The target is holo-[acyl-carrier-protein] synthase from Chlamydiota.

Target sequence: MSPILGLGIDIVEIDRIRKGIEEHGFRFTERLFTEEERAYCDAHVDPSPHYAGRFAAKEAIVKALGVGFGKEVSWQDIKILNDEKGKPHVYFSPAFLARLAAPSFLISISHEKNYVVATALWIDQEK

Starting minibinder sequence: EITEERAQEFLDEFLRENPDATDKQRAYARAVANALKLLAGYPDATDKEKIEYIRSNFSDYDDDDDDLELIFDVEEDDDGNLILKGVRVRIKQ

This is the structural model for those sequences.
């Protein structure tokens, strides 16, 4: 029996995110990213690719779950942070985590000039 | 069978065959390769399931913006199951 519950893929133009930040500032980043994510991204000389990575990863995750942002999950329910080696990990709010059939995801984030690619694989590790 | 090596070979071939590909076209090919690499870790999933997961994710994109076509090369085994032999991304003319 396959342990795969879902797959999500998202491709995001970095300049789309950059323009969102330029036009809306903190309102844009506060809506879409947790405080820890903003702290991580803002520590870089150019935060936009890192914000785009988190944006794309969250989109990929909800696609894998088969849901959309709004009623079922908020942008704040999902947090994408990198470990010391730069590998992305996903963390869910306790309330959302309690509603998941399985908590485990594998995340890939790649860059291609002005684009970020995110892939999320939702798995049941107990299978 | 899909492997990480074959997923990388797909990406390398796309890049070699399309040296003038746009950043978006390269990102698309990389997205497919990344998905194939993750799926390679789960051999209990059938190739048909893996194809369907990838195909469904790219059916949601606006074709006007992508200018790309995703092509799955498949064969049937003796039991009638689909076996994925390769994946290609073709730039539409």
């Amino acid at each position: 029996m396959s342990p795969i519950l879902g797959l999500g893929i998202d491709i995001v133009e970095i300049d789309r995110i950059r323009k969102g930040i330029e036009e809306h500032g903190f309102r844009f980043t506060e809506r879409l990213f947790t405080e820890e994510e903003r702290a991580y991204c803002d520590a870089h000389v150019d935060p936009s690719p890192h914000y785009a990575g988190r944006f794309a990863a969250k989109e990929a995750i909800v696609k894998a779950l088969g849901v959309g942002f709004g009623k079922e999950v908020s942008w704040q329910d999902i947090k994408i942070l990198n470990d010391e080696k730069g590998k992305p990990h996903v963390y869910f709010s306790p309330a959302f985590l309690a509603r998941l059939a399985a908590p485990s995801f594998l995340i890939s984030i790649s860059h291609e000039k002005n684009y970020v690619v995110a892939t999320a694989l939702w798995i049941d590790q107990e299978k | 069978e899909i492997t990480e090596e074959r997923a990388q070979e797909f990406l390398d071939e796309f890049l070699r065959e399309n040296p003038d590909a746009t950043d978006k076209q390269r990102a698309y090919a990389r997205a497919v390769a990344n998905a194939l690499k993750l799926l390679a870790g789960y051999p209990d999933a059938t190739d048909k399931e893996k194809i369907e997961y990838i195909r469904s994710n790219f059916s949601d994109y606006d074709d006007d913006d992508d200018d790309l076509e995703l092509i799955f090369d498949v064969e049937e085994d003796d039991d009638g199951n689909l076996i994925l032999k390769g994946v290609r991304v073709r730039i539409k003319q």

All structures here are computational predictions, and the effects of edits are calculated from their interfaces rather than measured.

The first candidate makes two edits in helix 2 of the binder, A27V and L39G, and predicted affinity decreases sharply. A27 rests against target E112 and Y115, and valine reaches target I11 and V117 as well, but binder A31 loses its contact with I11. The branched side chain may crowd a close-fitting helix. Glycine, meanwhile, removes light contacts with target I4 and L7 and tends to destabilize helices, so either edit could be responsible. The starting sequence remains the working design.

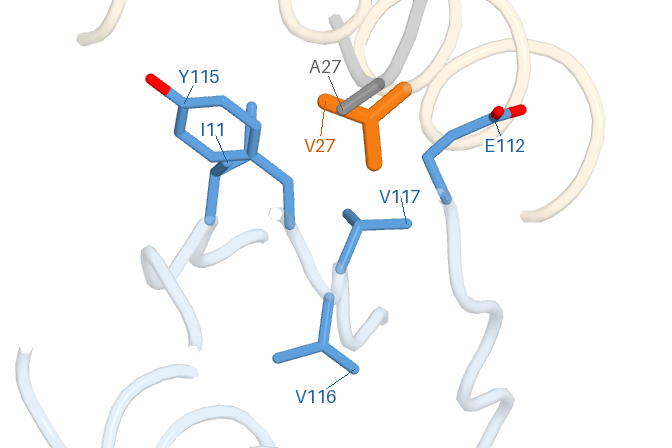
A27V near target I11, E112, Y115 and V117, with the old side chain in gray, the new one in orange and target residues in blue. Throughout, dashed lines are the polar contacts of just the one model drawn; the description keeps to bonds found in a majority of the models.

Combining A35N in helix 2 with Y53N in helix 3 also gives a large decrease in predicted affinity. Binder Y53 lies across target I4, G6 and L7 and hydrogen-bonds to the I4 backbone, whereas asparagine reaches only L7. Binder position 35 still meets target I9. Both edits put a polar amide against a hydrophobic side chain, which probably costs hydration with little in return.

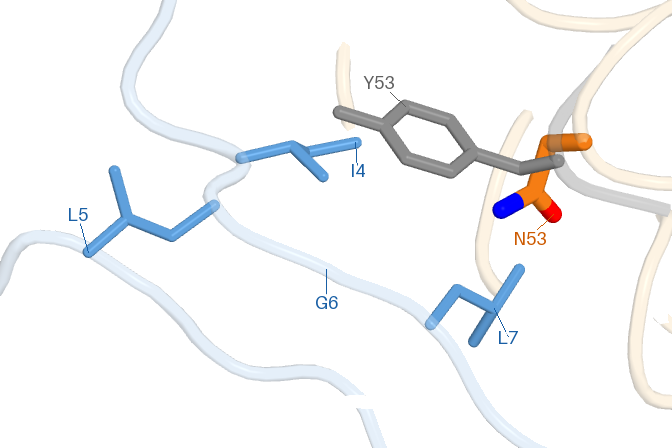
Y53N beside target I4, L5, G6 and L7.

With D23F and A35Y, both in helix 2, predicted affinity falls steeply. In the working design, D23 lies against target K113 and Y115, and A35 against target I9. The edited binder cannot be placed reliably, so its contacts are unknown. A tyrosine may not fit where alanine sat, but its effect cannot be separated from that of the phenylalanine.

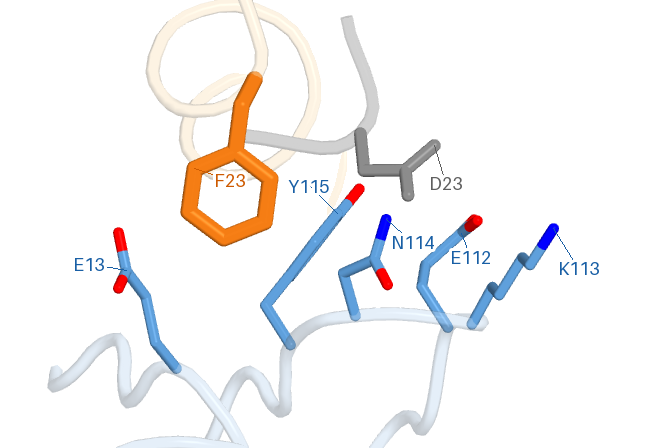
D23F with target E13 and the stretch from E112 to Y115.

The pair D23E and Y53D decreases predicted affinity. Glutamate keeps the contacts with target K113 and Y115 and adds a hydrogen bond to the backbone of target N114. Aspartate at binder position 53 retains only target L7, giving up G6 and I4 along with the backbone hydrogen bond. A charge against leucine seems the likelier liability.

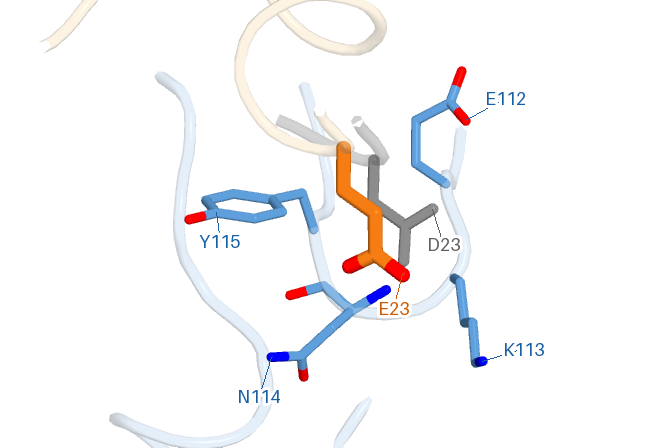
D23E next to target E112, K113, N114 and Y115.

Predicted affinity drops markedly when helix 3 receives I54A and N57R. Binder N57 sits against target G8 and I9 and hydrogen-bonds to the backbone of L7 and I9, a role suited to a short amide that can both donate and accept. Arginine merely leans on L7, and binder Y61 also loses its bond to the I9 backbone. Position 54 only grazes the target before and after, so the lost hydrogen bonds are the more evident explanation.

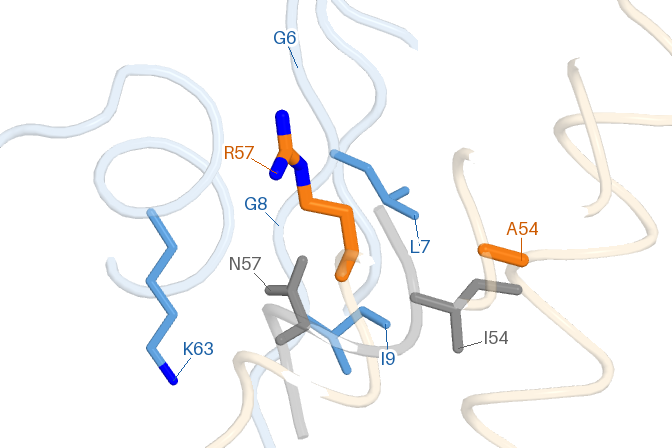
N57R and I54A with target G6, L7, G8, I9 and K63.

A candidate carrying D23Y and N57I likewise shows a large decrease in predicted affinity. Tyrosine preserves the contacts with target K113 and Y115. Isoleucine touches target L7 and I9, but its side chain cannot hydrogen-bond to their backbone. Together with the arginine result, this suggests that contact alone is insufficient at binder position 57, where the target strand offers backbone groups to a polar partner.

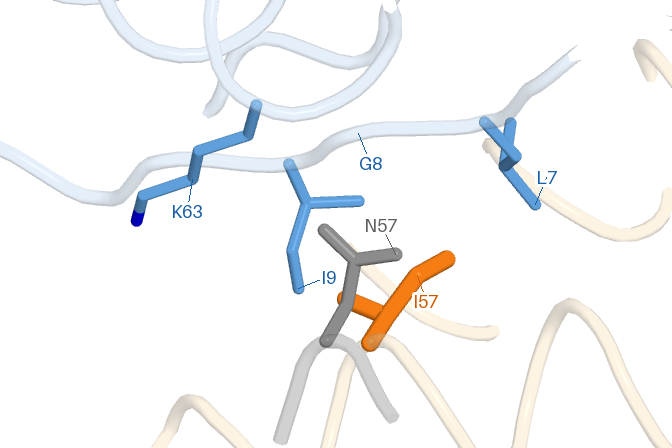
N57I alongside target L7, G8, I9 and K63.

Introducing D23R and Y42R lowers predicted affinity greatly. Y42, in the binder loop after helix 2, covers a hydrophobic patch formed by target P3, I4, L106, L121 and I123. Arginine loses P3 and L106 and brings a charge to the remainder. At binder position 23, the other arginine sits close to the positive charge of target K113. Poorer coverage and repulsion may both contribute.

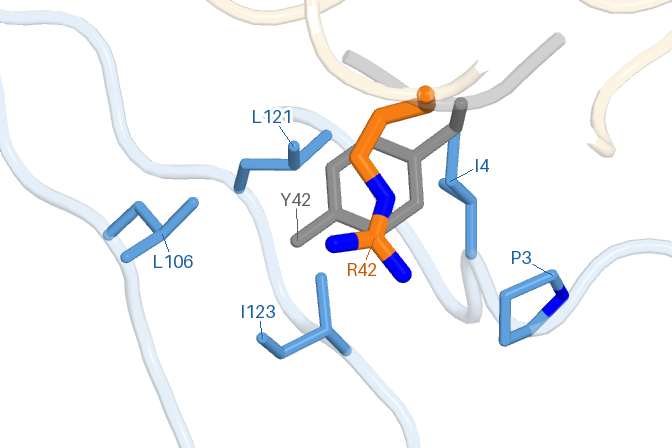
Y42R among target P3, I4, L106, L121 and I123.

The neighbouring helix 2 edits R26Y and A27F bring a steep decrease in predicted affinity. In the working design, R26 forms a salt bridge with target E112, and A27 fits against E112 and Y115. No dependable arrangement of the new complex emerges. Tyrosine cannot supply the charge, and phenylalanine may be too bulky at a site where valine also accompanied a loss, though both explanations are conjecture.

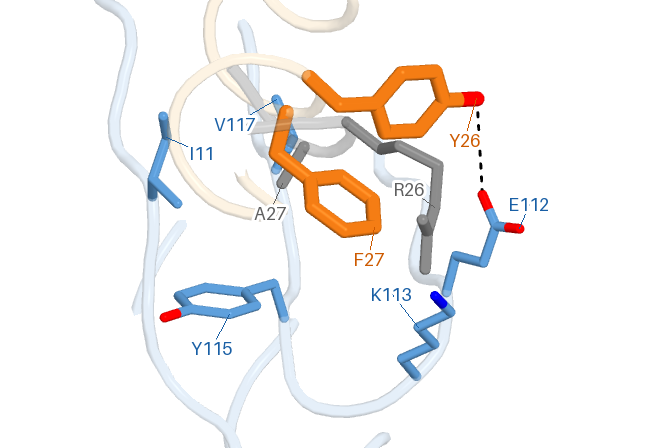
A27F and R26Y with target I11, E112, K113, Y115 and V117.

K24R in helix 2 and E49S in helix 3 leave predicted affinity essentially unchanged. Arginine lies against target Y115 as lysine did, consistent with their shared long, positively charged side chains. Binder E49 only brushes target S2 at this stage, so serine appears to give up little. Neither edit is carried forward.

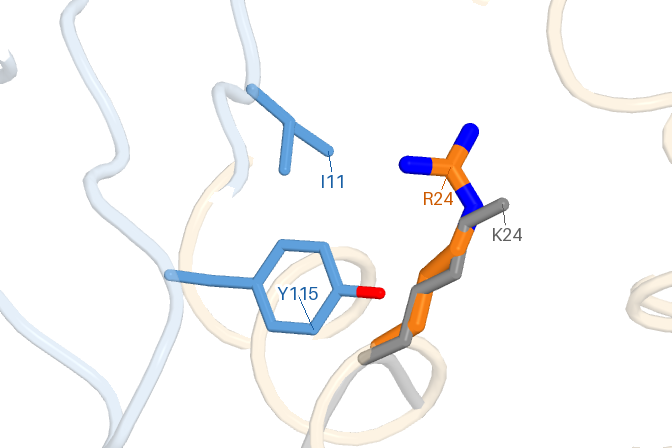
K24R near target I11 and Y115.

Predicted affinity decreases with R30Q in helix 2 and A45G in the following loop. Glutamine maintains the contact of binder R30 with target S110 but, being neutral, loses the salt bridge to target E112. Glycine gives up a faint contact with target I4 and may loosen the loop. The missing charge pair is a plausible cause, although the edits are not tested apart.

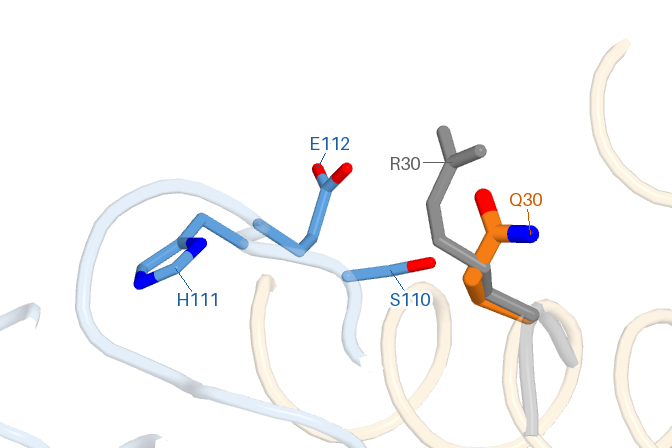
R30Q beside target S110, H111 and E112.

Making R26I together with E49R also reduces predicted affinity. Isoleucine still touches target E112, but the salt bridge is gone. Arginine at binder position 49 has no stable target contact, which was equally true of serine in a candidate that showed no change. That comparison points toward position 26 and suggests that E112 favors a positive partner there.

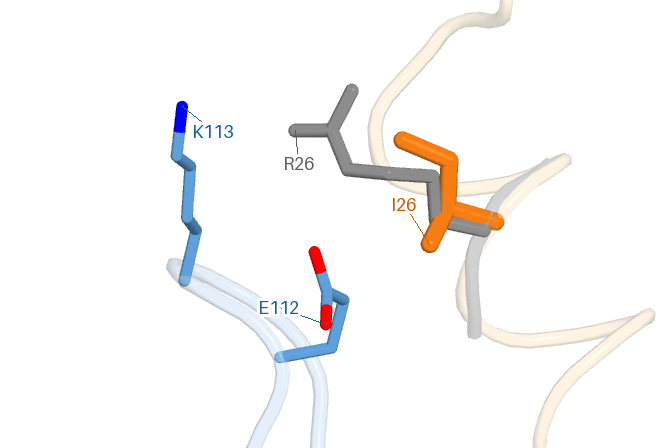
R26I next to target E112 and K113.

When E49R is paired with Y53N, the decrease in predicted affinity is large. Arginine again finds no lasting partner on the target, and asparagine again holds only target L7. The losses spread, as binder Y42 leaves target P3 and binder Y61 loses its hydrogen bonds to the backbone of target I9 and I11. Both candidates containing Y53N fare poorly, which strengthens the case against a small polar residue here.

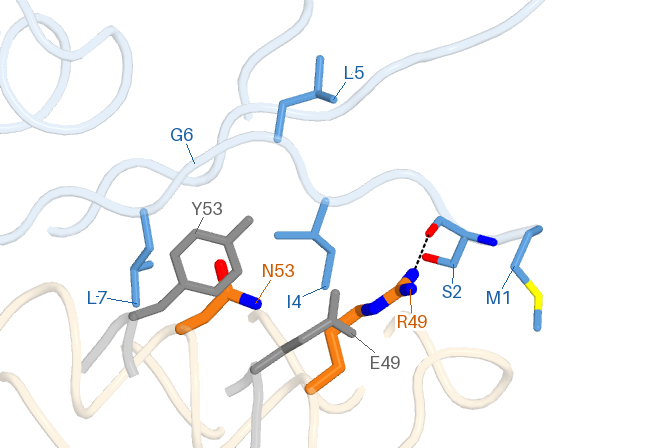
Y53N and E49R with target M1, S2 and I4 through L7.

The combination of A31L in helix 2 and S59A in helix 3 increases predicted affinity. Binder A31 touches target I11 and V117, and leucine extends this to I9, plausibly filling spare room over these hydrophobic strand residues. Elsewhere, binder E49 gains a hydrogen bond to target S2 and binder N57 settles against target L7, while binder Y61 loses its bond to the I9 backbone. Position 59 makes no consistent target contact in either form, so leucine is the likelier contributor, although alanine could help stabilize the helix. Both edits enter the working design.

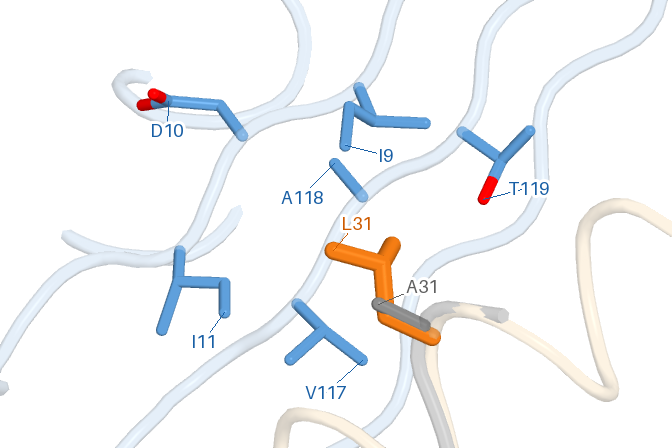
A31L among target I9, I11, V117 and T119.

On this new background, R26M and L31F decrease predicted affinity sharply. The modelled complex is too uncertain for contacts to be assigned. Methionine cannot form the salt bridge with target E112, and a rigid aromatic ring may exceed the space that leucine occupies against target I9, I11 and V117.

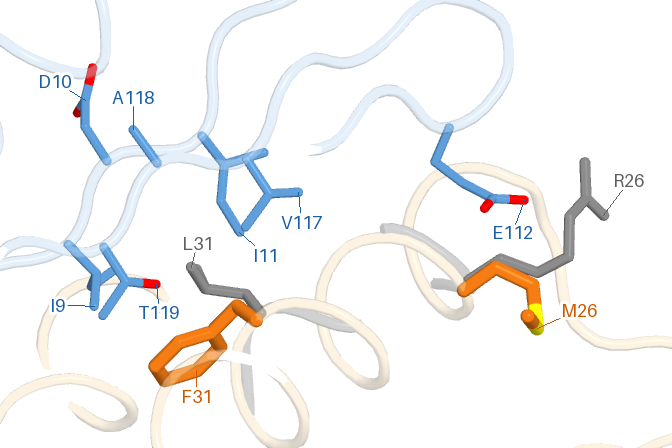
L31F and R26M with target I9, I11, E112, V117 and T119.

Two loop edits, D44I and Y61E, lower predicted affinity. Isoleucine turns a glancing contact with target P3 into a firmer one. Binder Y61, which in the working design lies on target I9 and I11, gives way to a glutamate with no stable contact. Binder L31 also loses target I11, binder A45 loses target I4, and the hydrogen bond from binder E49 to target S2 disappears. Removing the ring from a hydrophobic surface probably outweighs any gain at P3.

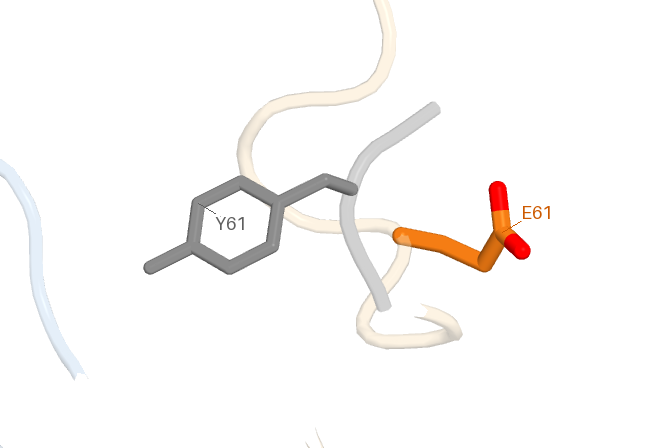
Y61E, with the old binder superimposed on the new pose and no target residue near enough to be drawn.

Predicted affinity also decreases for R26M with Y42S. Methionine stays against target E112 without a salt bridge, and serine keeps only I4 of the target patch that tyrosine covered. Binder Y28 loses target I11 as well, while binder L38 gains target S108. Either edit could explain the decrease. Because R26M is compatible with a defined complex here, L31F becomes the stronger suspect in the earlier pairing.

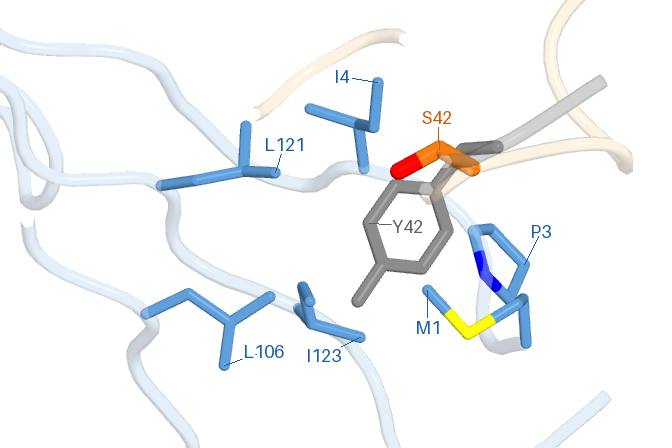
Y42S near target P3, I4, L106, L121 and I123.

With F10M in helix 1 and D44E in the loop after helix 2, predicted affinity increases. Glutamate, one methylene longer than aspartate, rests on target P3, which the shorter side chain only skimmed. Binder position 10 has no persistent target contact before or after, so the contacts cannot explain any effect it has. Isoleucine at position 44 also reached P3 in a candidate that lost ground, and the gain cannot be assigned to that contact alone. The working design takes both edits.

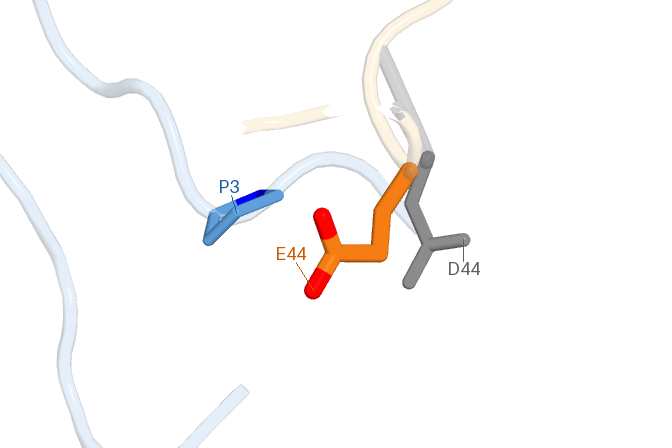
D44E beside target P3.

Y53L and the loop edit D62N leave predicted affinity about where it was. Binder position 62 forms no regular target contact in either version. Leucine keeps target L7 but loses G6, I4 and the backbone hydrogen bond, just as asparagine and aspartate did, so these contacts do not explain the different outcome. Hydrophobic character against L7 may matter more than the hydrogen bond, though the backgrounds and accompanying edits differ. The working design is retained.

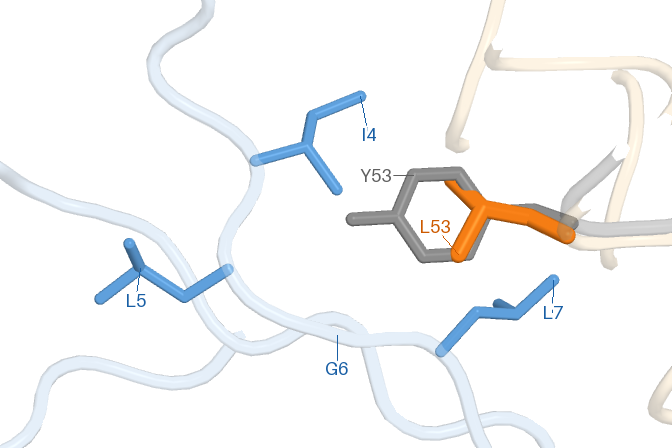
Y53L alongside target I4, L5, G6 and L7.

The best design overall carries F10M, A31L, D44E and S59A. It has higher predicted affinity than the start, and its interface is modelled with confidence.

Final sequence: EITEERAQEMLDEFLRENPDATDKQRAYARLVANALKLLAGYPEATDKEKIEYIRSNFADYDDDDDDLELIFDVEEDDDGNLILKGVRVRIKQ

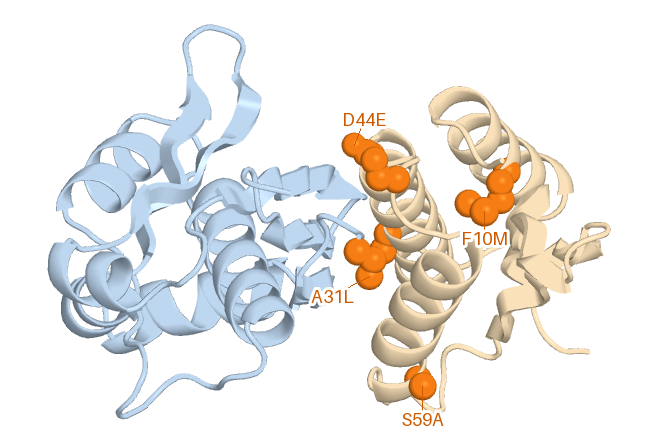
The final complex, with the target in pale blue, the binder in pale orange and the side chains that differ from the start as orange spheres.

The predictions favor a binder that covers the target's hydrophobic strands with side chains of matching size and supplies polar partners around them. Since every candidate contains two edits, the preferences at individual positions are inferences. On binder helix 2, leucine suits position 31, against target I9, I11 and V117, whereas phenylalanine appears too large. Alanine is favored over the larger residues tried at positions 27 and 35. Binder L38, on target T119 and L121, N34, hydrogen-bonded to target S108 and S110, and F58, on target I9, also belong to this surface but remain untested.

Around this centre, the predictions favor binder Y42 over the target patch that includes I4, L106 and L121, Y61 against target I11, and a sizeable hydrophobic residue, tyrosine or leucine, at position 53 against target L7. Glutamate at binder position 44 is long enough to reach target P3. The preferred polar partners are binder N57 for the backbone of target L7 and I9, and binder R26 and R30 for target E112, while either lysine or arginine serves at position 24 against target Y115. The changes to avoid, on these predictions, are removing those salt bridges or the N57 amide, putting small polar or charged residues in place of the tyrosines at 42, 53 and 61, crowding helix 2 with aromatic rings, and possibly placing a positive charge beside target K113.